# Minibinder on an Xre/MbcA/ParS-like antitoxin domain: substitutions and predicted binding

A tryptophan near the very end of the target chain is the most distinctive feature of this site: a broad aromatic side chain beside exposed backbone, close to an acidic patch. The target is an antitoxin Xre/MbcA/ParS-like toxin-binding domain-containing protein from Sphingomonadaceae. The binder is a 68-residue minibinder of three helices.

Target sequence: MRQALAIAPGDVAPESPADFEAIRAAREKTARFRDDMAQRASRMFDRTDVTEMLGVTAVAIKKQRQRRQMLGVPYGAEIPYPAAQLVNGEALPNLKRLLEAFGDTHPWEQLMLLTTPVEGFSAHEETPLAILGRRPDQETLRQLVALVASWAV

Starting design: MRLFRFFFPLIATLIDSFDDERFKREIERLAEKVKKLKGKSEEERQEILMAAFLEVKQMFNQYFKESR

Here is the predicted structure of the unmutated complex.
């Protein structure tokens, strides 16, 4: 379900009818991108979902996000959490290393890269989240972290 | 060649997920530049990939103006 015409943080308010249409058009284009990335993540959990699944408070979820232990993406006034980062009610092993390696990369950009198939880690393309899920050896993990860090430049 | 591992799947994602023909054309132009890396030296490849990487990141940031 997509919300049209939402003003995200950092957007410039429209000053004319042409500016309004340009901003609306840009938001529609990013809304489709956000929907596509949410689909790649299987689903998006709201704060209540995650607190129930992890057995922790809303404050604890916010702290985990701020500490790069979990990825939350801005969506209007809310911060949904991609389901694909979780297995058995816990964040994937070593997720924090990838999230730290992203540095100041935008959260939606991080989700895109975490769900984009990459070559060179197996006989078939795998997403970074899928690689984490199979508990790779230390050299493979270091290479994955380095790959993510190269995007943060 | 670390950036190369992301590049073509990333291009496919951007073309499929953004409804902007000018954006798609610019992304396709970058893809063609990167396809011509075969037969070039490692230094030349890195230079072209870095430039393409920065262009993709800049175009993406045009659509997302939040920072964390």
């Amino acid at each position: 379900m997509r919300q049209a015409l939402a003003i995200a943080p950092g957007d410039v308010a429209p000053e004319s009818p042409a500016d309004f249409e340009a901003i609306r058009a840009a938001r529609e284009k990013t809304a489709r991108f956000r929907d596509d990335m949410a689909q790649r993540a299987s689903r998006m959990f709201d704060r209540t979902d995650v607190t129930e699944m992890l057995g922790v408070t809303a404050v604890a979820i916010k702290k985990q996000r701020q500490r790069r232990q979990m990825l939350g993406v801005p969506y209007g006034a809310e911060i949904p959490y991609p389901a694909a980062q979780l297995v058995n009610g816990e964040a994937l092993p070593n997720l924090k290393r990838l999230l730290e390696a992203f540095g100041d990369t935008h959260p939606w950009e991080q989700l895109m890269l975490l769900t984009t198939p990459v070559e060179g880690f197996s006989a078939h393309e795998e997403t970074p989240l899928a690689i984490l899920g199979r508990r790779p050896d230390q050299e493979t993990l270091r290479q994955l972290v380095a790959l993510v860090a190269s995007w943060a430049v | 060649m670390r950036l190369f591992r992301f590049f073509f799947p990333l291009i496919a994602t951007l073309i499929d997920s953004f409804d902007d023909e000018r954006f798609k054309r610019e992304i396709e132009r970058l893809a063609e530049k990167v396809k011509k890396l075969k037969g070039k030296s490692e230094e030349e490849r890195q230079e072209i990939l870095m430039a393409a990487f920065l262009e993709v990141k800049q175009m993406f940031n045009q659509y997302f103006k939040e920072s964390r």

The tryptophan is W151 of the target. In the starting model, L10 on the binder's first helix and F53 and K57 on its third all rest against it. Elsewhere on helix 1, T13 hydrogen-bonds to target R40, and just past that helix D19 and D20 pair with target R32 and K29. On helix 3, F60 and F64 cover target F33 and its neighbours. Structures and binding effects alike are computed here, and none has been measured. Each round tests a substitution on the incumbent, the best-ranked design so far.

## Round 1: K57I

K57I comes out behind the starting design in the prediction, by a plain margin, so the starting design remains the incumbent. K57 sits on helix 3, where it forms a salt bridge with target E109 and lies against W151. The model gives no reliable placement for I57, so its new contacts can't be read. A likely reason for the loss is that isoleucine has no charge to offer E109.

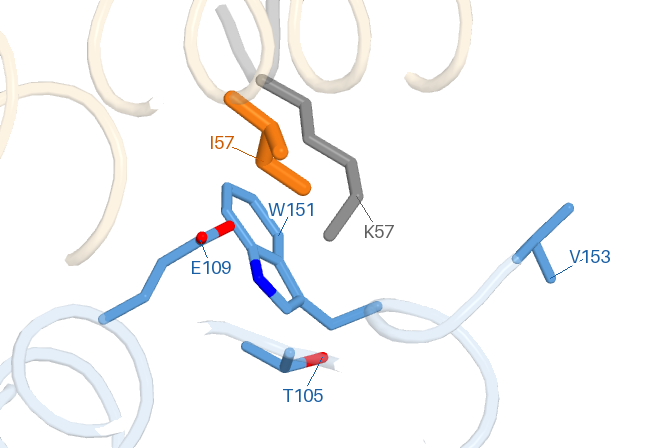
Close-up of K57I laid onto the earlier design's pose, with the old side chain in gray, the new one in orange and target residues T105, E109, W151 and V153 in blue. Each close-up shows one of several predicted models, with close polar atoms joined by dashes; the text follows the consensus of the predictions, so the two can differ.

## Round 2: E66F

With E66F, predicted binding is improved, plainly though not dramatically, and the substitution is carried forward. Position 66 is in the loop after helix 3. E66 touches only P9 of the target. F66 instead lies against target A22 and I23, and its backbone hydrogen-bonds with that of V12. Nearby, F60 gains contact with W108, the backbone of S67 hydrogen-bonds to H106, and R68 reaches V12. The nonpolar ring probably suits A22 and I23 better than a charged glutamate would.

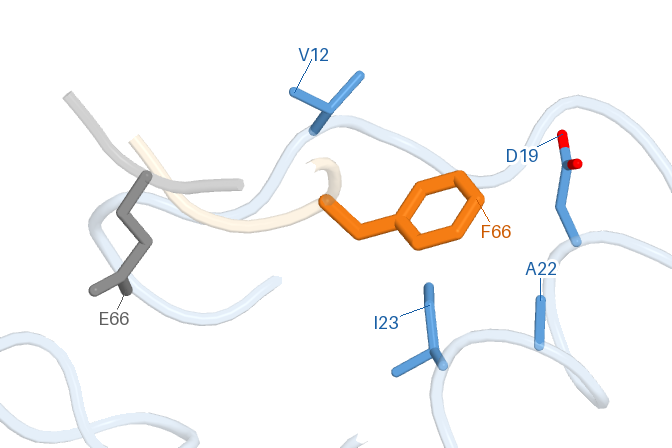
Close-up of E66F, with the old binder laid onto the new pose and target residues V12, D19, A22 and I23 drawn.

## Round 3: K57I

Tried again, now beside F66, K57I scores far below the incumbent and is dropped. In this model the K57 side chain hydrogen-bonds to the backbone of target W151 as well as lying against its ring. Once more, I57 has no trustworthy pose. Isoleucine's side chain can neither hydrogen-bond nor carry charge, which may be why it fares badly on both backgrounds.

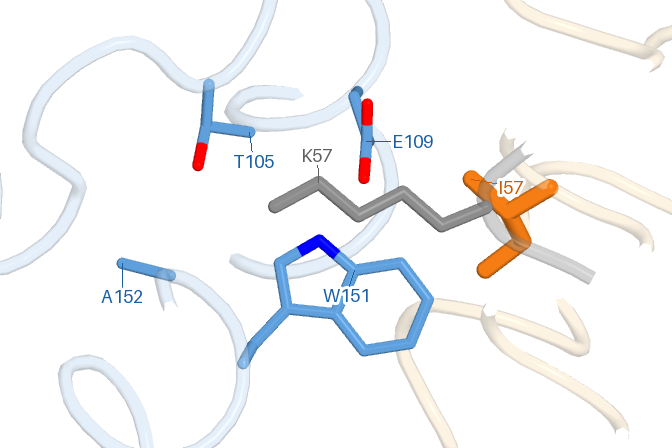
Close-up of K57I laid onto the earlier design's pose, with target residues T105, E109, W151 and A152 drawn.

## Round 4: N61R

Predicted binding is essentially unchanged by N61R, and the incumbent stays. N61, on helix 3, only grazes target H106 and E109. R61 forms a salt bridge with E109, and K57 gains a side-chain hydrogen bond to the backbone of V153. These look like useful additions, yet the prediction gives them no net credit, and the contacts don't show what offsets them.

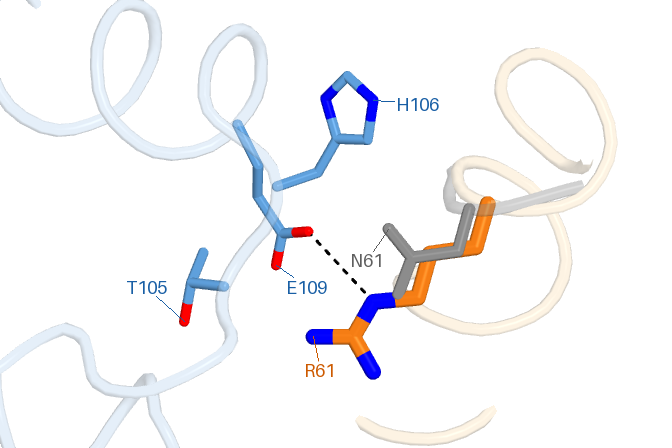
Close-up of N61R, with target residues T105, H106 and E109 drawn.

## Round 5: K57Q

K57Q is predicted to weaken binding greatly, so K57 is kept. The lysine's hydrogen bond to the W151 backbone and its contact with that ring are again what is at stake. The modelled position of Q57 is too uncertain to interpret. Glutamine is polar and can hydrogen-bond, but it is uncharged, which suggests that the positive charge near E109 matters here.

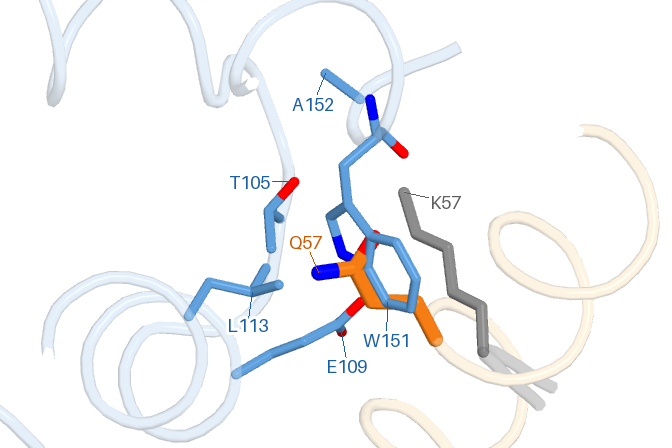
Close-up of K57Q laid onto the earlier design's pose, with target residues T105, E109, L113, W151 and A152 drawn.

## Round 6: F18W

Predicted affinity is much lower with F18W, and the incumbent is unchanged. F18 lies in the loop after helix 1, against target T30 and F33. For W18 the model finds no dependable arrangement. Tryptophan is also aromatic, so the likelier problem is its greater size.

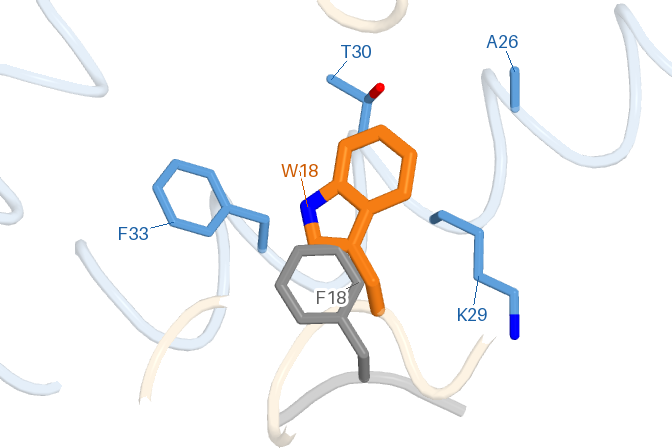
Close-up of F18W, with target residues A26, K29, T30 and F33 drawn.

## Round 7: S17T

S17T falls far behind the incumbent in the prediction and is not kept. S17, near the end of helix 1, shares a backbone-to-backbone hydrogen bond with target F33, touches that residue, and hydrogen-bonds to D36. T17 can't be placed with confidence. Threonine keeps the hydroxyl, so the added methyl group may simply be too much in a close-fitting spot.

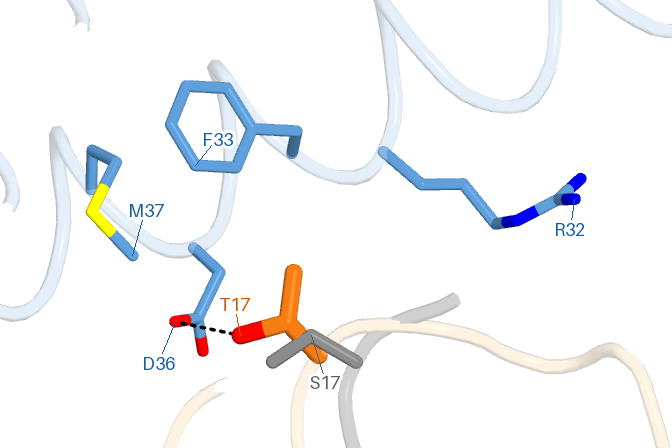
Close-up of S17T, with target residues R32, F33, D36 and M37 drawn.

## Round 8: L14T

L14T is predicted to weaken binding by a wide margin, and L14 stays. This leucine on helix 1 rests against target M112. No firm pose emerges for T14. Threonine is smaller and more polar, so it probably makes a poorer partner for the nonpolar methionine.

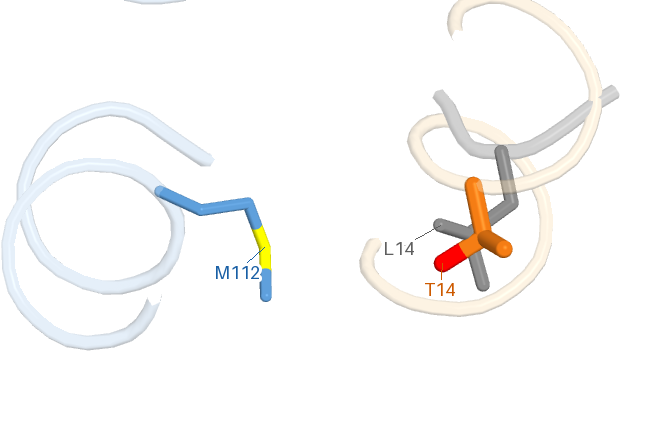
Close-up of L14T, with target residue M112 drawn.

## Round 9: F60W

F60W scores plainly below the incumbent, which therefore stands. F60, on helix 3, touches target F33, W108, E109 and M112. The model is unsure where W60 goes, so no replacement contacts can be listed. As the substitution keeps an aromatic ring, the larger size of tryptophan is the probable difficulty.

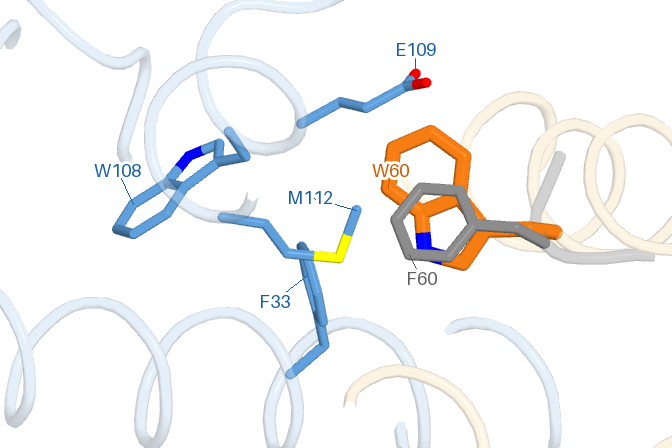
Close-up of F60W, with target residues F33, W108, E109 and M112 drawn.

## Round 10: K57T

Predicted binding is sharply reduced by K57T, and the lysine is retained. The contacts in question are still the side-chain hydrogen bond to the W151 backbone and the packing on its ring. T57 has no well-defined position in the model. Threonine is polar, but it is short and uncharged, and so probably can't replace lysine's reach and charge.

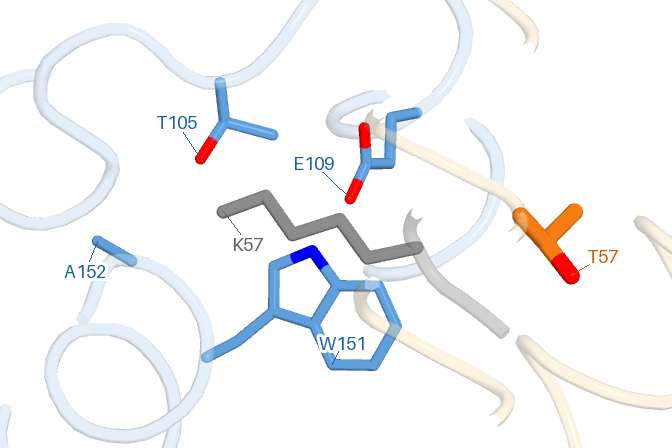
Close-up of K57T laid onto the earlier design's pose, with target residues T105, E109, W151 and A152 drawn.

## Round 11: F64K

F64K comes out far behind in the prediction, leaving the incumbent in place. F64, near the end of helix 3, covers target T30, F33, H106 and W108. Its lysine replacement has no pose that can be relied on. Lysine lacks an aromatic face to set against F33 and W108, which is a plausible cause of the loss.

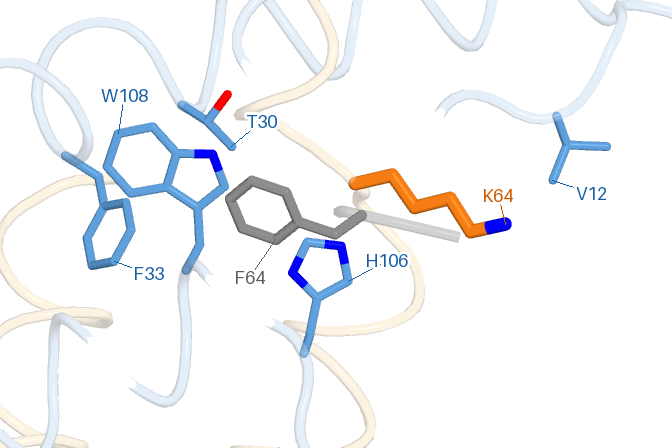
Close-up of F64K laid onto the earlier design's pose, with target residues V12, T30, F33, H106 and W108 drawn.

## Round 12: R68E

With R68E, predicted affinity is far lower, and R68 is kept. This last residue of the binder hydrogen-bonds backbone to backbone with target G10 and touches G10 and V12. E68 isn't placed confidently. The substitution reverses the side chain's charge, but R68 has no charged partner in the model, so the contacts don't explain the size of the drop.

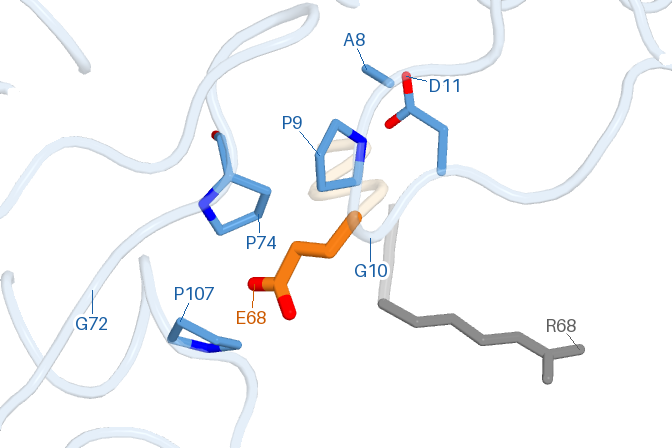
Close-up of R68E laid onto the earlier design's pose, with target residues A8, P9, G10, D11, G72, P74 and P107 drawn.

## Round 13: F53K

F53K scores far above the incumbent and replaces it, so the design now carries E66F/F53K. F53, on helix 3, only lies against target W151. K53 keeps that contact, and its side chain also hydrogen-bonds to the backbone of S150, W151 and V153. Elsewhere, L3 gains W151, D19 gains K29 and Y63 gains A26. In exchange, S17 loses its hydrogen bond to D36, K57 its bond to the W151 backbone, and F66 its contact with A22. The gain probably comes from lysine's ability to hydrogen-bond with the exposed backbone at this end of the target, which phenylalanine's side chain can't do.

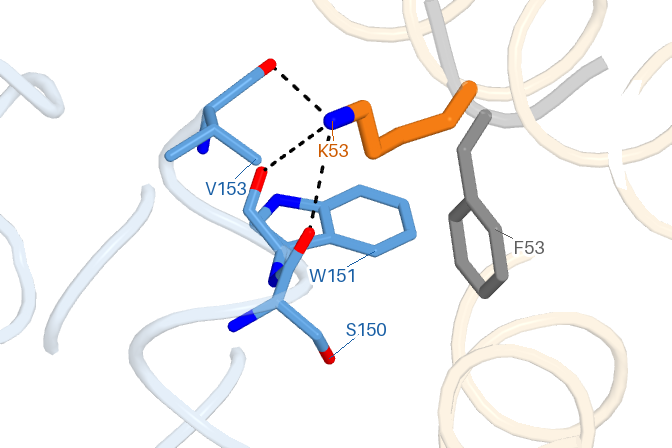
Close-up of F53K, with target residues S150, W151 and V153 drawn.

## Round 14: K65D

K65D is predicted to weaken binding severely, and the incumbent holds. K65, in the loop after helix 3, makes only a faint contact with target V12. At D65 the backbone hydrogen-bonds to T30, while F64 gains K29 and F66 gains T30 and F33. Helix 1 pays for this: the binder's P9 loses T116, the backbone of D16 loses R32, and S17 loses its backbone bond with F33. Those losses may contribute, but nothing at position 65 itself accounts for so large an effect.

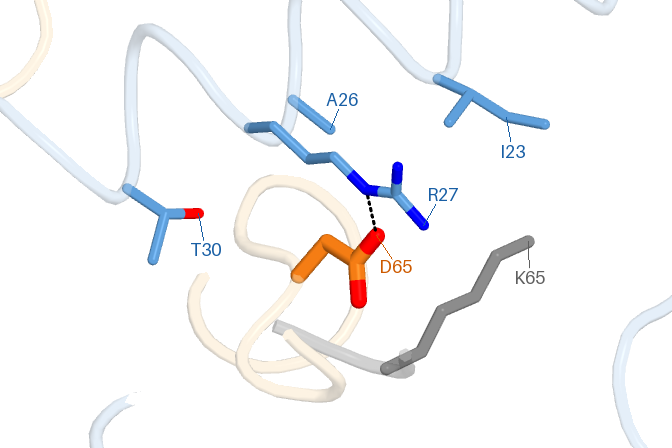
Close-up of K65D, with the old binder laid onto the new pose and target residues I23, A26, R27 and T30 drawn.

## Round 15: L10A

Predicted binding is much reduced by L10A, so L10 remains. This helix 1 leucine sits among target M112, L113, T116 and W151. A10 has no settled pose. Alanine is nonpolar too, but much smaller, and probably leaves this largely nonpolar pocket underfilled.

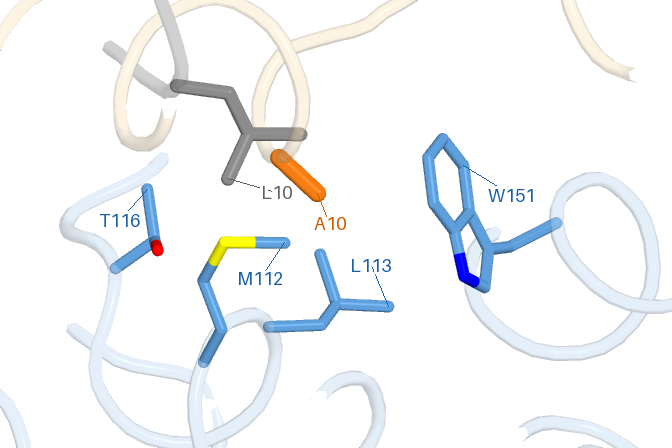
Close-up of L10A, with target residues M112, L113, T116 and W151 drawn.

## Round 16: P9R

P9R comes out plainly ahead in the prediction and is carried forward, giving E66F/F53K/P9R. The binder's P9, on helix 1, touches only target T116. R9 keeps that contact, adds P117 and forms a salt bridge with E125. R5 also gains a salt bridge with E119 and L14 gains F33, while L3 loses W151. A positive charge facing acidic E125 is the likeliest source of the improvement.

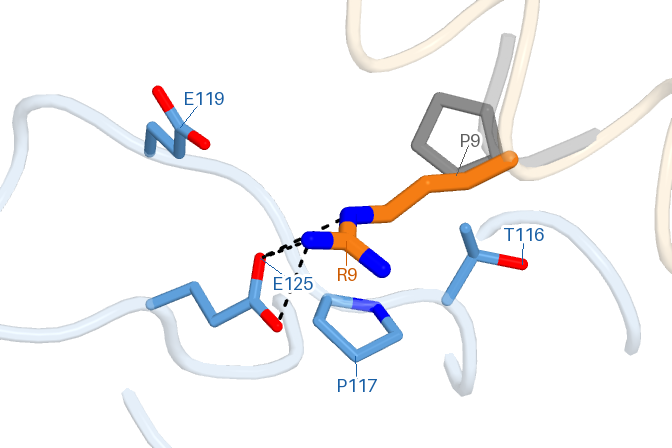
Close-up of P9R, with target residues T116, P117, E119 and E125 drawn.

## Round 17: K65D

Repeated beside R9, K65D again scores far below the incumbent and is dropped. Neither K65 nor D65 has a lasting contact with the target here. F60 gains H106, but the binder's D19 loses K29, K53 loses its bond to the V153 backbone, and F66 loses the target's D19. These changes differ from those seen in round 14, so the contacts offer no consistent explanation.

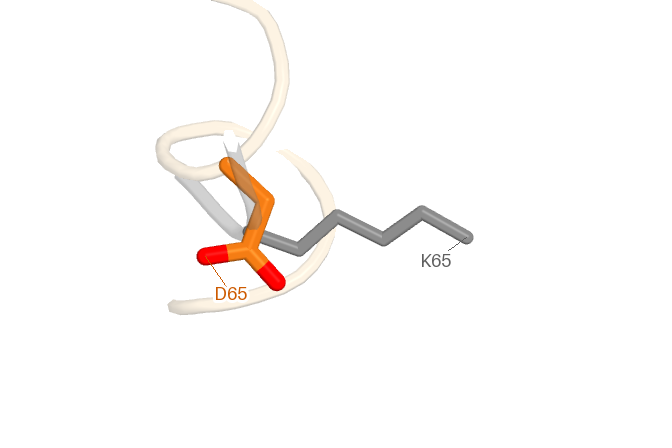
Close-up of K65D, with no target residue close enough to be drawn.

## The best design overall

The best-ranked design is the starting sequence with E66F/F53K/P9R, and its predicted affinity is far higher than that of the start.

Final design: MRLFRFFFRLIATLIDSFDDERFKREIERLAEKVKKLKGKSEEERQEILMAAKLEVKQMFNQYFKFSR

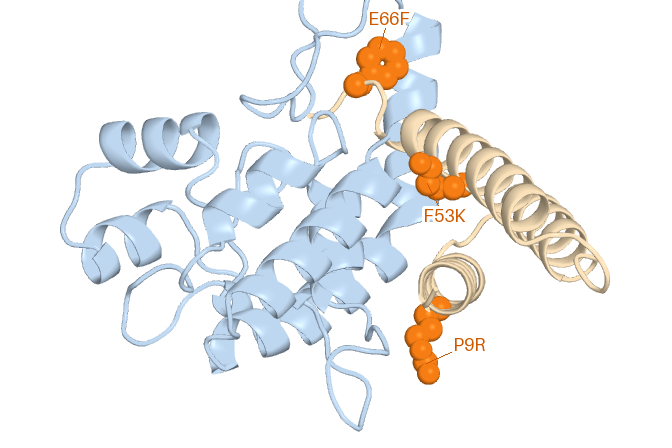
The whole final complex, with the target in pale blue, the binder in pale orange and the side chains that differ from the start shown as orange spheres.

## What this target wants from a binder

The predictions favor lysines around the target's C-terminal end. At position 53, lysine can hydrogen-bond to the backbone beside W151 while still touching the ring. At position 57, isoleucine, glutamine and threonine all fall behind, so a long, positively charged side chain near E109 looks important. Position 9 favors arginine, which can pair with E125. More charge isn't always better, though: N61R gains a salt bridge with E109 and no predicted benefit.

The nonpolar middle of the site needs side chains of the right size. Leucine is favored at positions 10 and 14, where alanine and threonine respectively do poorly. Phenylalanine is favored at 18 and 60 over the bulkier tryptophan, and at 64 over lysine. At 66, phenylalanine is favored over glutamate, beside I23. Position 17 seems to want a residue as small as serine.

Avoid acidic replacements at 65 and 68, though the contacts don't make clear why they cost so much. The pairings of D19 and D20 with R32 and K29, and of T13 with R40, persist in the final model and seem worth keeping, but no substitution tests them.